# Substitutions in a minibinder against a Cu-Zn superoxide dismutase

The starting design was a helical minibinder of 71 residues, set against a surface made mostly of loops on superoxide dismutase [Cu-Zn] from Sphingomonadales. All structures, and all verdicts on whether binding rose, fell or held, were computed rather than measured.

Target sequence: MMAGCSSEPLYENEAAVQANNVVETVEGLSADLRDINGETLARATLEQTGDAVRVRIDAAGLPAGTYGAHVHMTGRCDAPDFASAGGHWNPTDHRHGRDNPQGAHMGDLPNLVVAADGSGAISFDITGATLRGAGNPVMDEDGAAVIVHADPDDYRTDPSGNSGARIACGVIG

Starting design: QEYFGMNEKNRQEAIAFMRRLAEEAGVSEEEFQRLLPKLLESMEENLEQKGGVVEKAAMASFIIDFFYENQ

Here is the predicted structure of the unmutated complex.
């Protein structure tokens, strides 16, 4: 006698469990990127999307221009130089830049281009990153920060693409 | 006034600045001395690309990133 015609197959329960695991894609983190005077110049969001962390940065007070942007390895933003954020987030021990054969840092992002009207945004998926937990978590016990630099990242030159001063910093949380 | 240039007059002040940033990055004095020749060479190249003068804040960012990249 086969009991396989029940109205409650295990297959449906497994799908429901998988749907519950998607809840983690709703959890997002953010950073308010402030200059040394505490004025907001940009805002960042980070969210888990599949096997990547999607980082979005929106300009909110930057003059027109092109600015290097990076995830930094420590969740501290001490003025005036923001050195407390440490170097670029680099769990894979690579050199700087996507155009460097030995790059990139996982924290290396595209440049933020700000138009004359003050608008500008990037959206970039850091493949192989997680927000927390296993793999390469952005949020470890030291946290992380997002930094905007004064000059464009050239995507190649160690250690930071000649991107200049750290002009805005936000702790991811 | 807030700019660096690598000349004889400024060299000792620049090295002191680098040492303070190395300490902030957790670099021991032994490691600092080992890395200093490479840092000076890299800074001279960066200064040449920037026309021989760089803002102190830009130099601080360069030096901190250098130490995290090379320790």
């Amino acid at each position: 006698m086969m009991a396989g015609c029940s109205s409650e197959p295990l297959y449906e329960n497994e799908a429901a469990v998988q749907a519950n695991n998607v809840v983690e894609t709703v959890e997002g983190l953010s950073a308010d990127l402030r200059d040394i005077n505490g004025e907001t110049l940009a805002r960042a969001t980070l969210e888990q999307t599949g096997d990547a962390v999607r980082v979005r940065i929106d300009a909110a007070g930057l003059p027109a221009g092109t600015y290097g942007a990076h995830v930094h390895m420590t969740g501290r933003c001490d003025a005036p130089d923001f050195a407390s954020a440490g170097g670029h987030w680099n769990p894979t021990d690579h050199r700087h830049g996507r155009d460097n054969p030995q790059g990139a840092h996982m924290g290396d992002l595209p440049n933020l281009v700000v138009a004359a009207d003050g608008s500008g945004a990037i959206s970039f998926d850091i493949t192989g990153a997680t927000l927390r937990g296993a793999g390469n978590p952005v949020m470890d016990e030291d946290g992380a920060a997002v930094i905007v630099h004064a000059d464009p990242d050239d995507y190649r030159t160690d250690p930071s693409g000649n991107s200049g001063a750290r002009i805005a910093c936000g702790v991811i949380g | 006034q807030e700019y660096f240039g690598m000349n004889e007059k400024n060299r000792q002040e620049a090295i002191a600045f680098m040492r303070r940033l190395a300490e902030e990055a957790g670099v021991s004095e032994e490691e600092f001395q080992r890395l200093l020749p490479k840092l000076l060479e890299s800074m001279e190249e960066n200064l040449e690309q920037k026309g021989g003068v760089v803002e102190k804040a830009a130099m601080a960012s360069f030096i901190i990133d250098f130490f995290y990249e090379n320790q």

The binder's third helix supplied most of the contacts. A58 rested on target G164 and A165, S61 hydrogen-bonded to target G164 and R166, and F62 lay against target P159. Further along, I64 met target A83, D65 formed a salt bridge with target R166, Y68 covered target M73, G86 and G87, and E69 engaged target R95 and H105. From the second helix, N46 and Q49 hydrogen-bonded to target N162, and K50 paired with target D151.

Each mutant carried one binder substitution, made on the best design so far.

1. I64V left computed binding about the same. Isoleucine had touched target A83, and valine kept that contact while also meeting target G86 and R166. A smaller branched side chain appeared sufficient but offered no advantage, so I64 stayed.

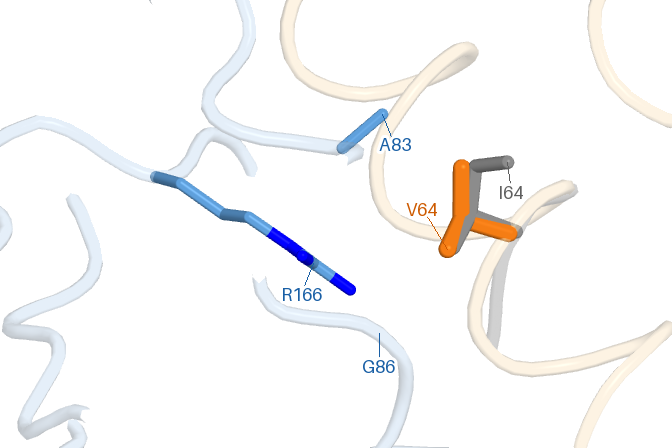
I64V beside target A83, G86 and R166, with the old side chain gray, the new one orange and target residues blue. Dashes in these pictures mark polar contacts in a single prediction; a bond that most other predictions lack is treated as absent in the text.

2. D65Y sent computed binding sharply down. Aspartate had paired with target R166 and nestled against P159 and S160. The mutant could not be placed reliably, so its contacts were unknown, but the lost charge and added bulk were both plausible causes. D65 was retained.

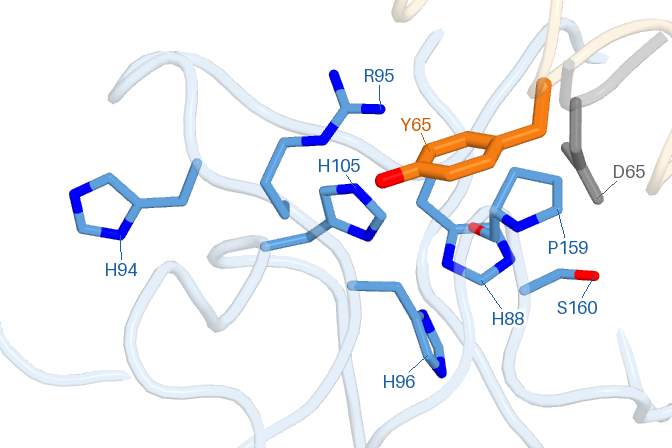
D65Y overlaid on the earlier design's pose, near target R95, H105, P159 and S160.

3. I64M was computed to be strongly unfavorable. Methionine touched target A83 as isoleucine had, and binder A60 gained a contact with target D81, so the contacts did not explain the drop. Since valine was tolerated, the position may prefer a compact, beta-branched side chain to a long, flexible one. Isoleucine remained.

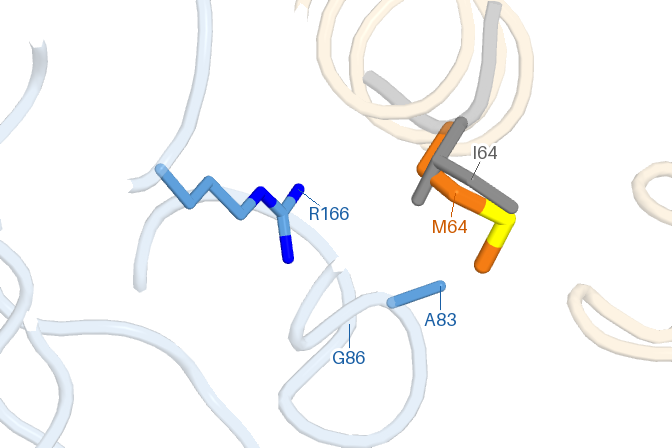
I64M with target A83, G86 and R166.

4. F66W made the design more likely to bind, by the model. Both rings, on the third helix, only grazed target P159. Meanwhile, binder Q49 lost its hydrogen bond to target N162, K50 its salt bridge to target D151, and E69 its packing against target R95. These changes did not account for the gain. W66 was carried forward.

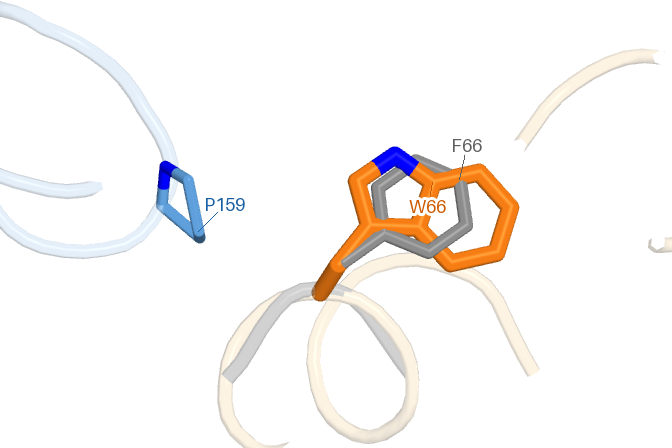
F66W with target P159.

5. S61R made the design far less likely to bind, by the model. Serine had hydrogen-bonded to the target's G164 backbone and to R166, whereas the mutant had no dependable placement. Arginine was probably too large for so close an approach, and would have brought positive charge near target R166. It was dropped.

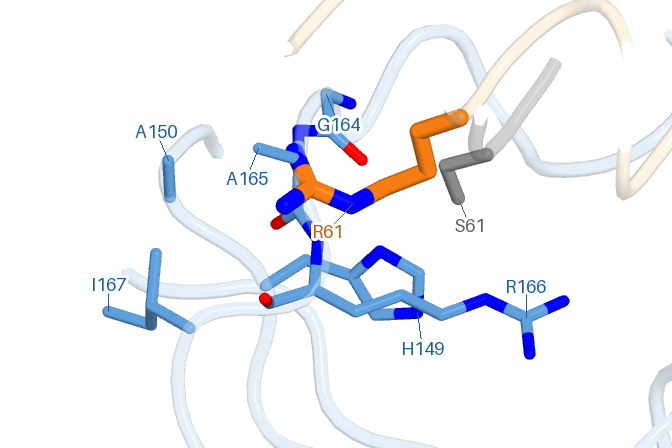
S61R overlaid on the earlier design's pose, near target H149, G164, A165 and R166.

6. With N46Y, computed binding went up. This second-helix position traded a hydrogen bond to target N162 for packing against the same residue. Binder Q49 and K50 also regained their links to target N162 and D151, suggesting that the broad ring helped seat the helix. Y46 joined W66 in the best design so far.

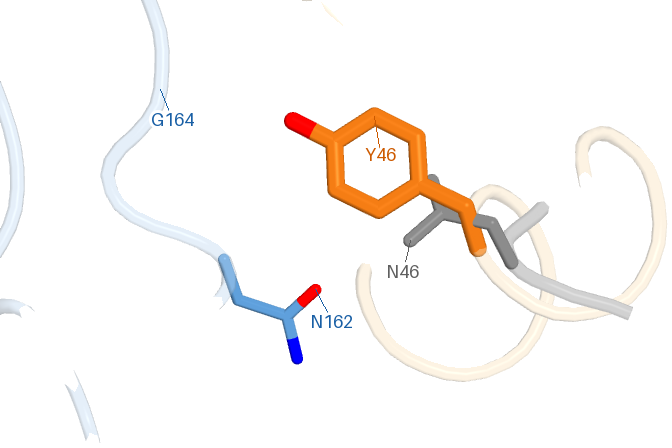
N46Y with target N162 and G164.

7. With E69Y, computed binding went down steeply. Glutamate had formed a salt bridge with target R95 and a hydrogen bond to H105. Tyrosine gave up both, instead hydrogen-bonding to target R95 and D158, and binder E24 lost its bond to the target's S84 backbone. The new contacts apparently could not compensate for a bulky ring that left target H105 unengaged. E69 stayed.

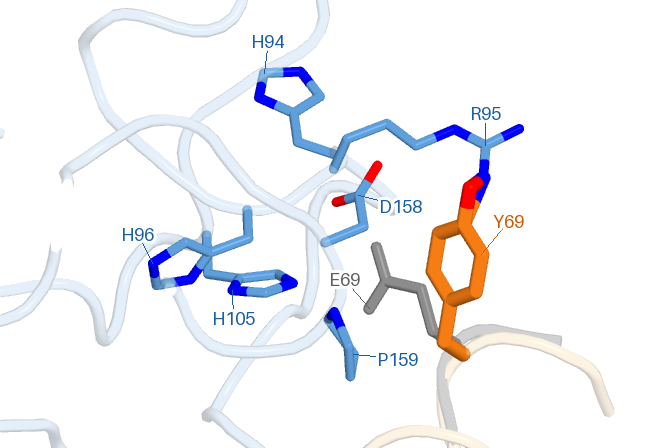
E69Y among target R95, H105, D158 and P159.

8. Y68L was computed to be highly unfavorable. Leucine still lay on target G86 and G87 but no longer reached M73. Binder E24 also lost its contacts with target A83 and S84 and sat near the like-charged D81. Glycines leave backbone exposed for a flat ring to cover, which may explain why the longer, aromatic tyrosine suited this patch. Y68 was kept.

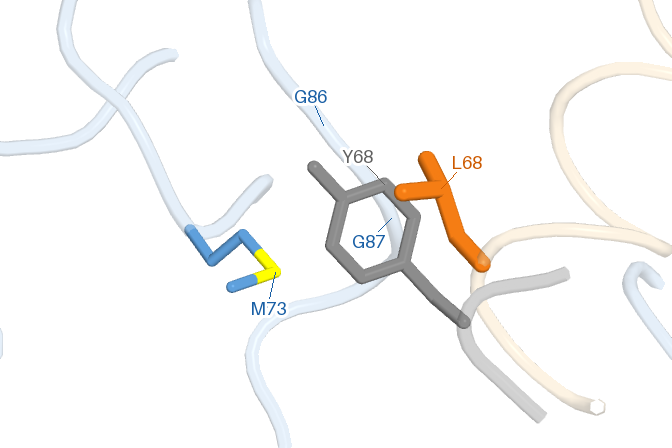
Y68L with target M73, G86 and G87.

9. F62I left the design less likely to bind, by the model. Isoleucine preserved the contact with target P159, but others shifted. Binder Y46 gained a hydrogen bond to target D151 and W66 settled against target D158 and P159, while E24 let go of target A83 and S84, and E69 lost its backbone hydrogen bond to target R95. Aromatic rings stack well on proline, a possible reason for phenylalanine's advantage. F62 remained.

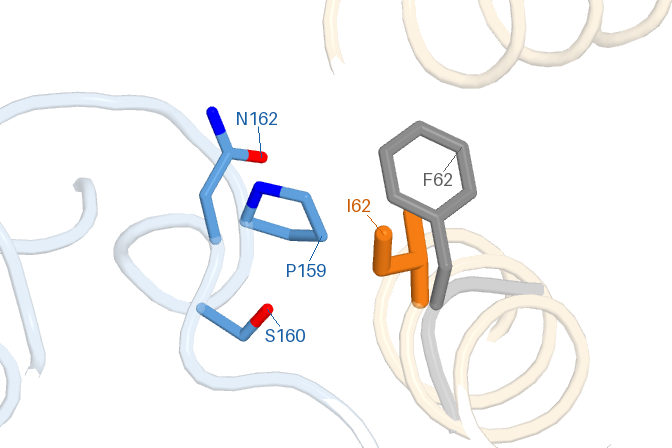
F62I with target P159, S160 and N162.

10. F62Y was computed to be roughly neutral. Tyrosine lay against target P159 just as phenylalanine had, consistent with a preference for a ring there. Its hydroxyl found no partner on the target, and the substitution was not adopted.

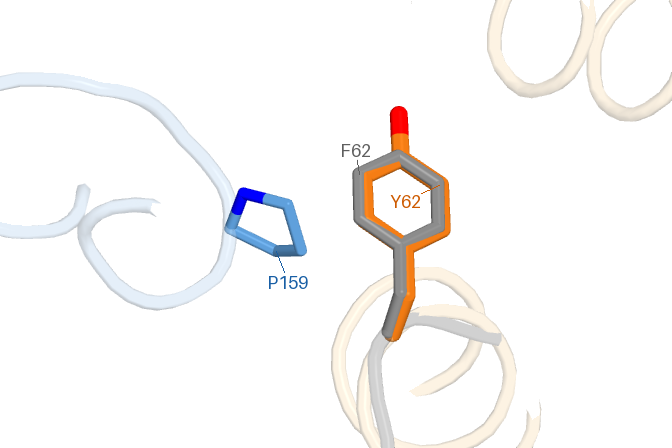
F62Y with target P159.

11. After K50R, computed binding held steady. Arginine kept lysine's salt bridge with target D151 and added a hydrogen bond to the target's N162 backbone. An extra polar contact need not help, since it often just replaces one with water. K50 stayed.

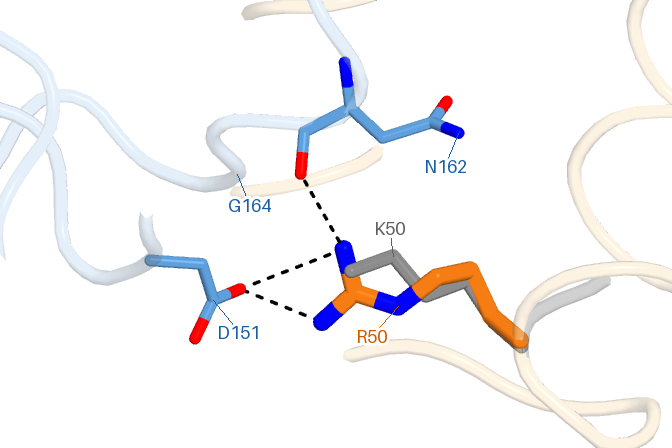
K50R with target D151, N162 and G164.

12. A58S left the design about as likely to bind, by the model. Alanine had touched target G164 and A165, while serine touched only G164. Either small side chain seemed to fit against this loop, and alanine was retained.

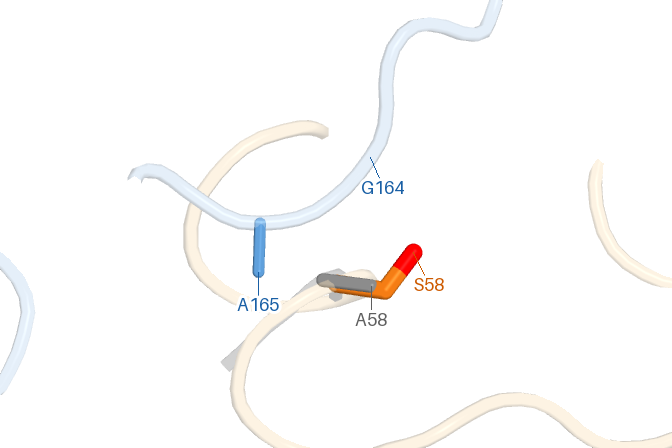
A58S with target G164 and A165.

13. S61E was computed to be unfavorable. Glutamate pressed against target H149, G164 and R166 and hydrogen-bonded to S160, but serine's hydrogen bonds were gone, as was the one from binder E24 to target S84. With long side chains of either charge faring worse, small size and the bond to the target's G164 backbone seemed to matter. S61 was kept.

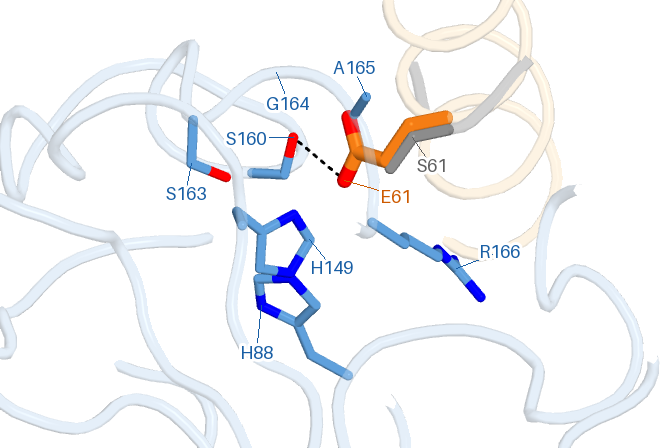
S61E among target H149, S160, G164 and R166.

14. K50M made little difference to computed binding. Methionine gave up the salt bridge with target D151 and found no lasting contact, and binder E24 lost its bond to target S84. Taken with K50R, this suggested that the salt bridge contributed little. Lysine remained.

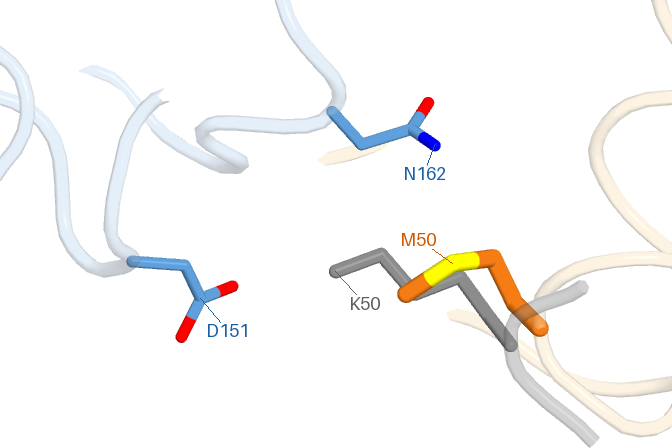
K50M with target D151 and N162.

15. E69Q left computed binding essentially level. The salt bridge with target R95 disappeared, but so did the like-charge pairing with target D158. Glutamine kept the hydrogen bonds to target H105 and, through its own backbone, to R95, and added one to the target's H94 backbone. Shape and hydrogen bonding thus seemed more important than negative charge. E69 stayed.

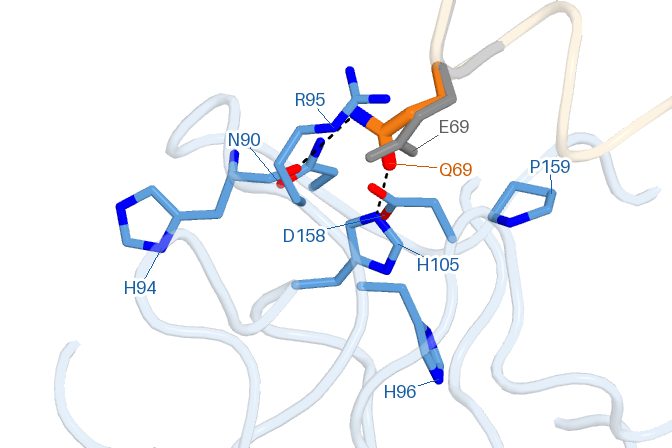
E69Q among target H94, R95, H105 and D158.

16. E69K made the design much less likely to bind, by the model. Glutamate had engaged target R95 and H105, but the mutant gave no trustworthy arrangement to compare. Lysine would probably have been repelled by target R95, and may have been unable to reproduce the hydrogen bonding shared by glutamate and glutamine. It was discarded.

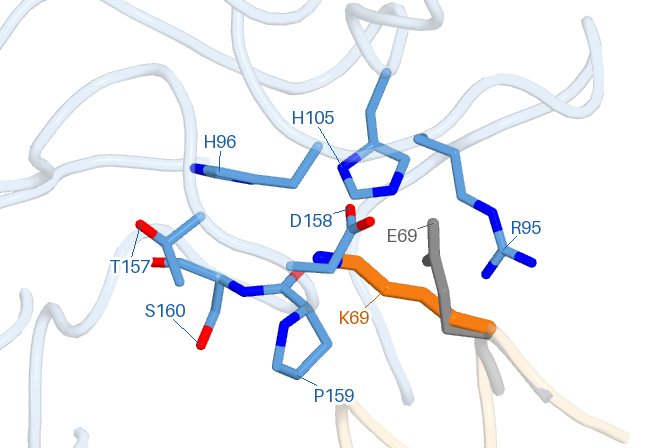
E69K overlaid on the earlier design's pose, near target R95, H105, D158 and P159.

17. G26K was computed to be favorable. Neither residue at this binder loop position made lasting contact with the target. On the first helix, however, E24 left target A83 and S84 for a salt bridge with target R76, and F17 came against target D81. Binder I64 also reached target R166, while Y46 lost its contact with target N162. The benefit was probably indirect, with replacement of the flexible glycine altering how the first helix sat. K26 was kept.

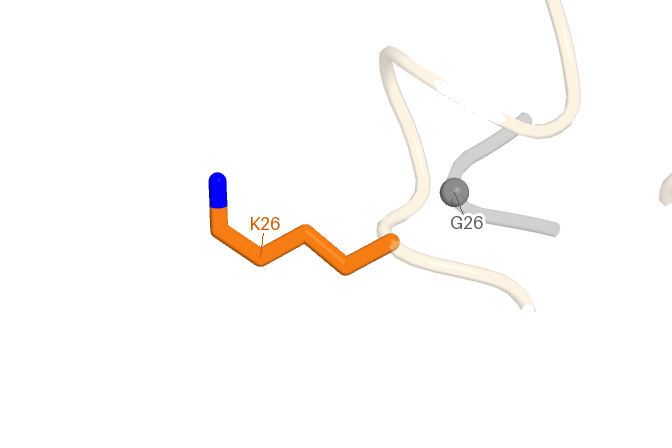
G26K with the old binder overlaid on the new pose and no target residue near enough to be drawn.

The best design overall combined G26K, N46Y and F66W, and its computed binding was far above that of the start. Its interface was predicted with confidence.

Final design: QEYFGMNEKNRQEAIAFMRRLAEEAKVSEEEFQRLLPKLLESMEEYLEQKGGVVEKAAMASFIIDWFYENQ

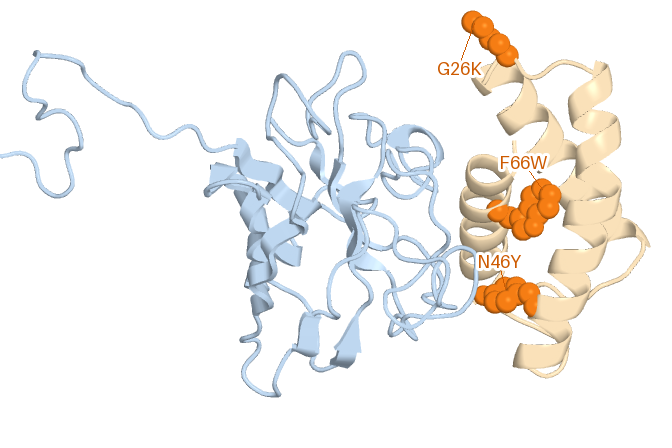
The whole final complex, with the target pale blue, the binder pale orange and the side chains that differ from the start as orange spheres.

The predictions favored an interface carried by the binder's third helix. They called for a small serine at 61 against the target's G164 backbone, an aromatic ring at 62 on target P159, and isoleucine or valine at 64 on target A83. They also favored aspartate at 65 facing target R166, tyrosine at 68 across target M73, G86 and G87, and glutamate or glutamine at 69 beside target R95 and H105.

Around that core, the model preferred lysine at 26, tyrosine at 46 and tryptophan at 66, although none was among the final design's main contacts. Binder position 58 accepted alanine or serine, and position 50 did not need its charge. The changes to avoid, by these predictions, were long charged side chains at 61, loss of the ring at 62 or 68, methionine at 64, tyrosine at 65 or 69, and lysine at 69.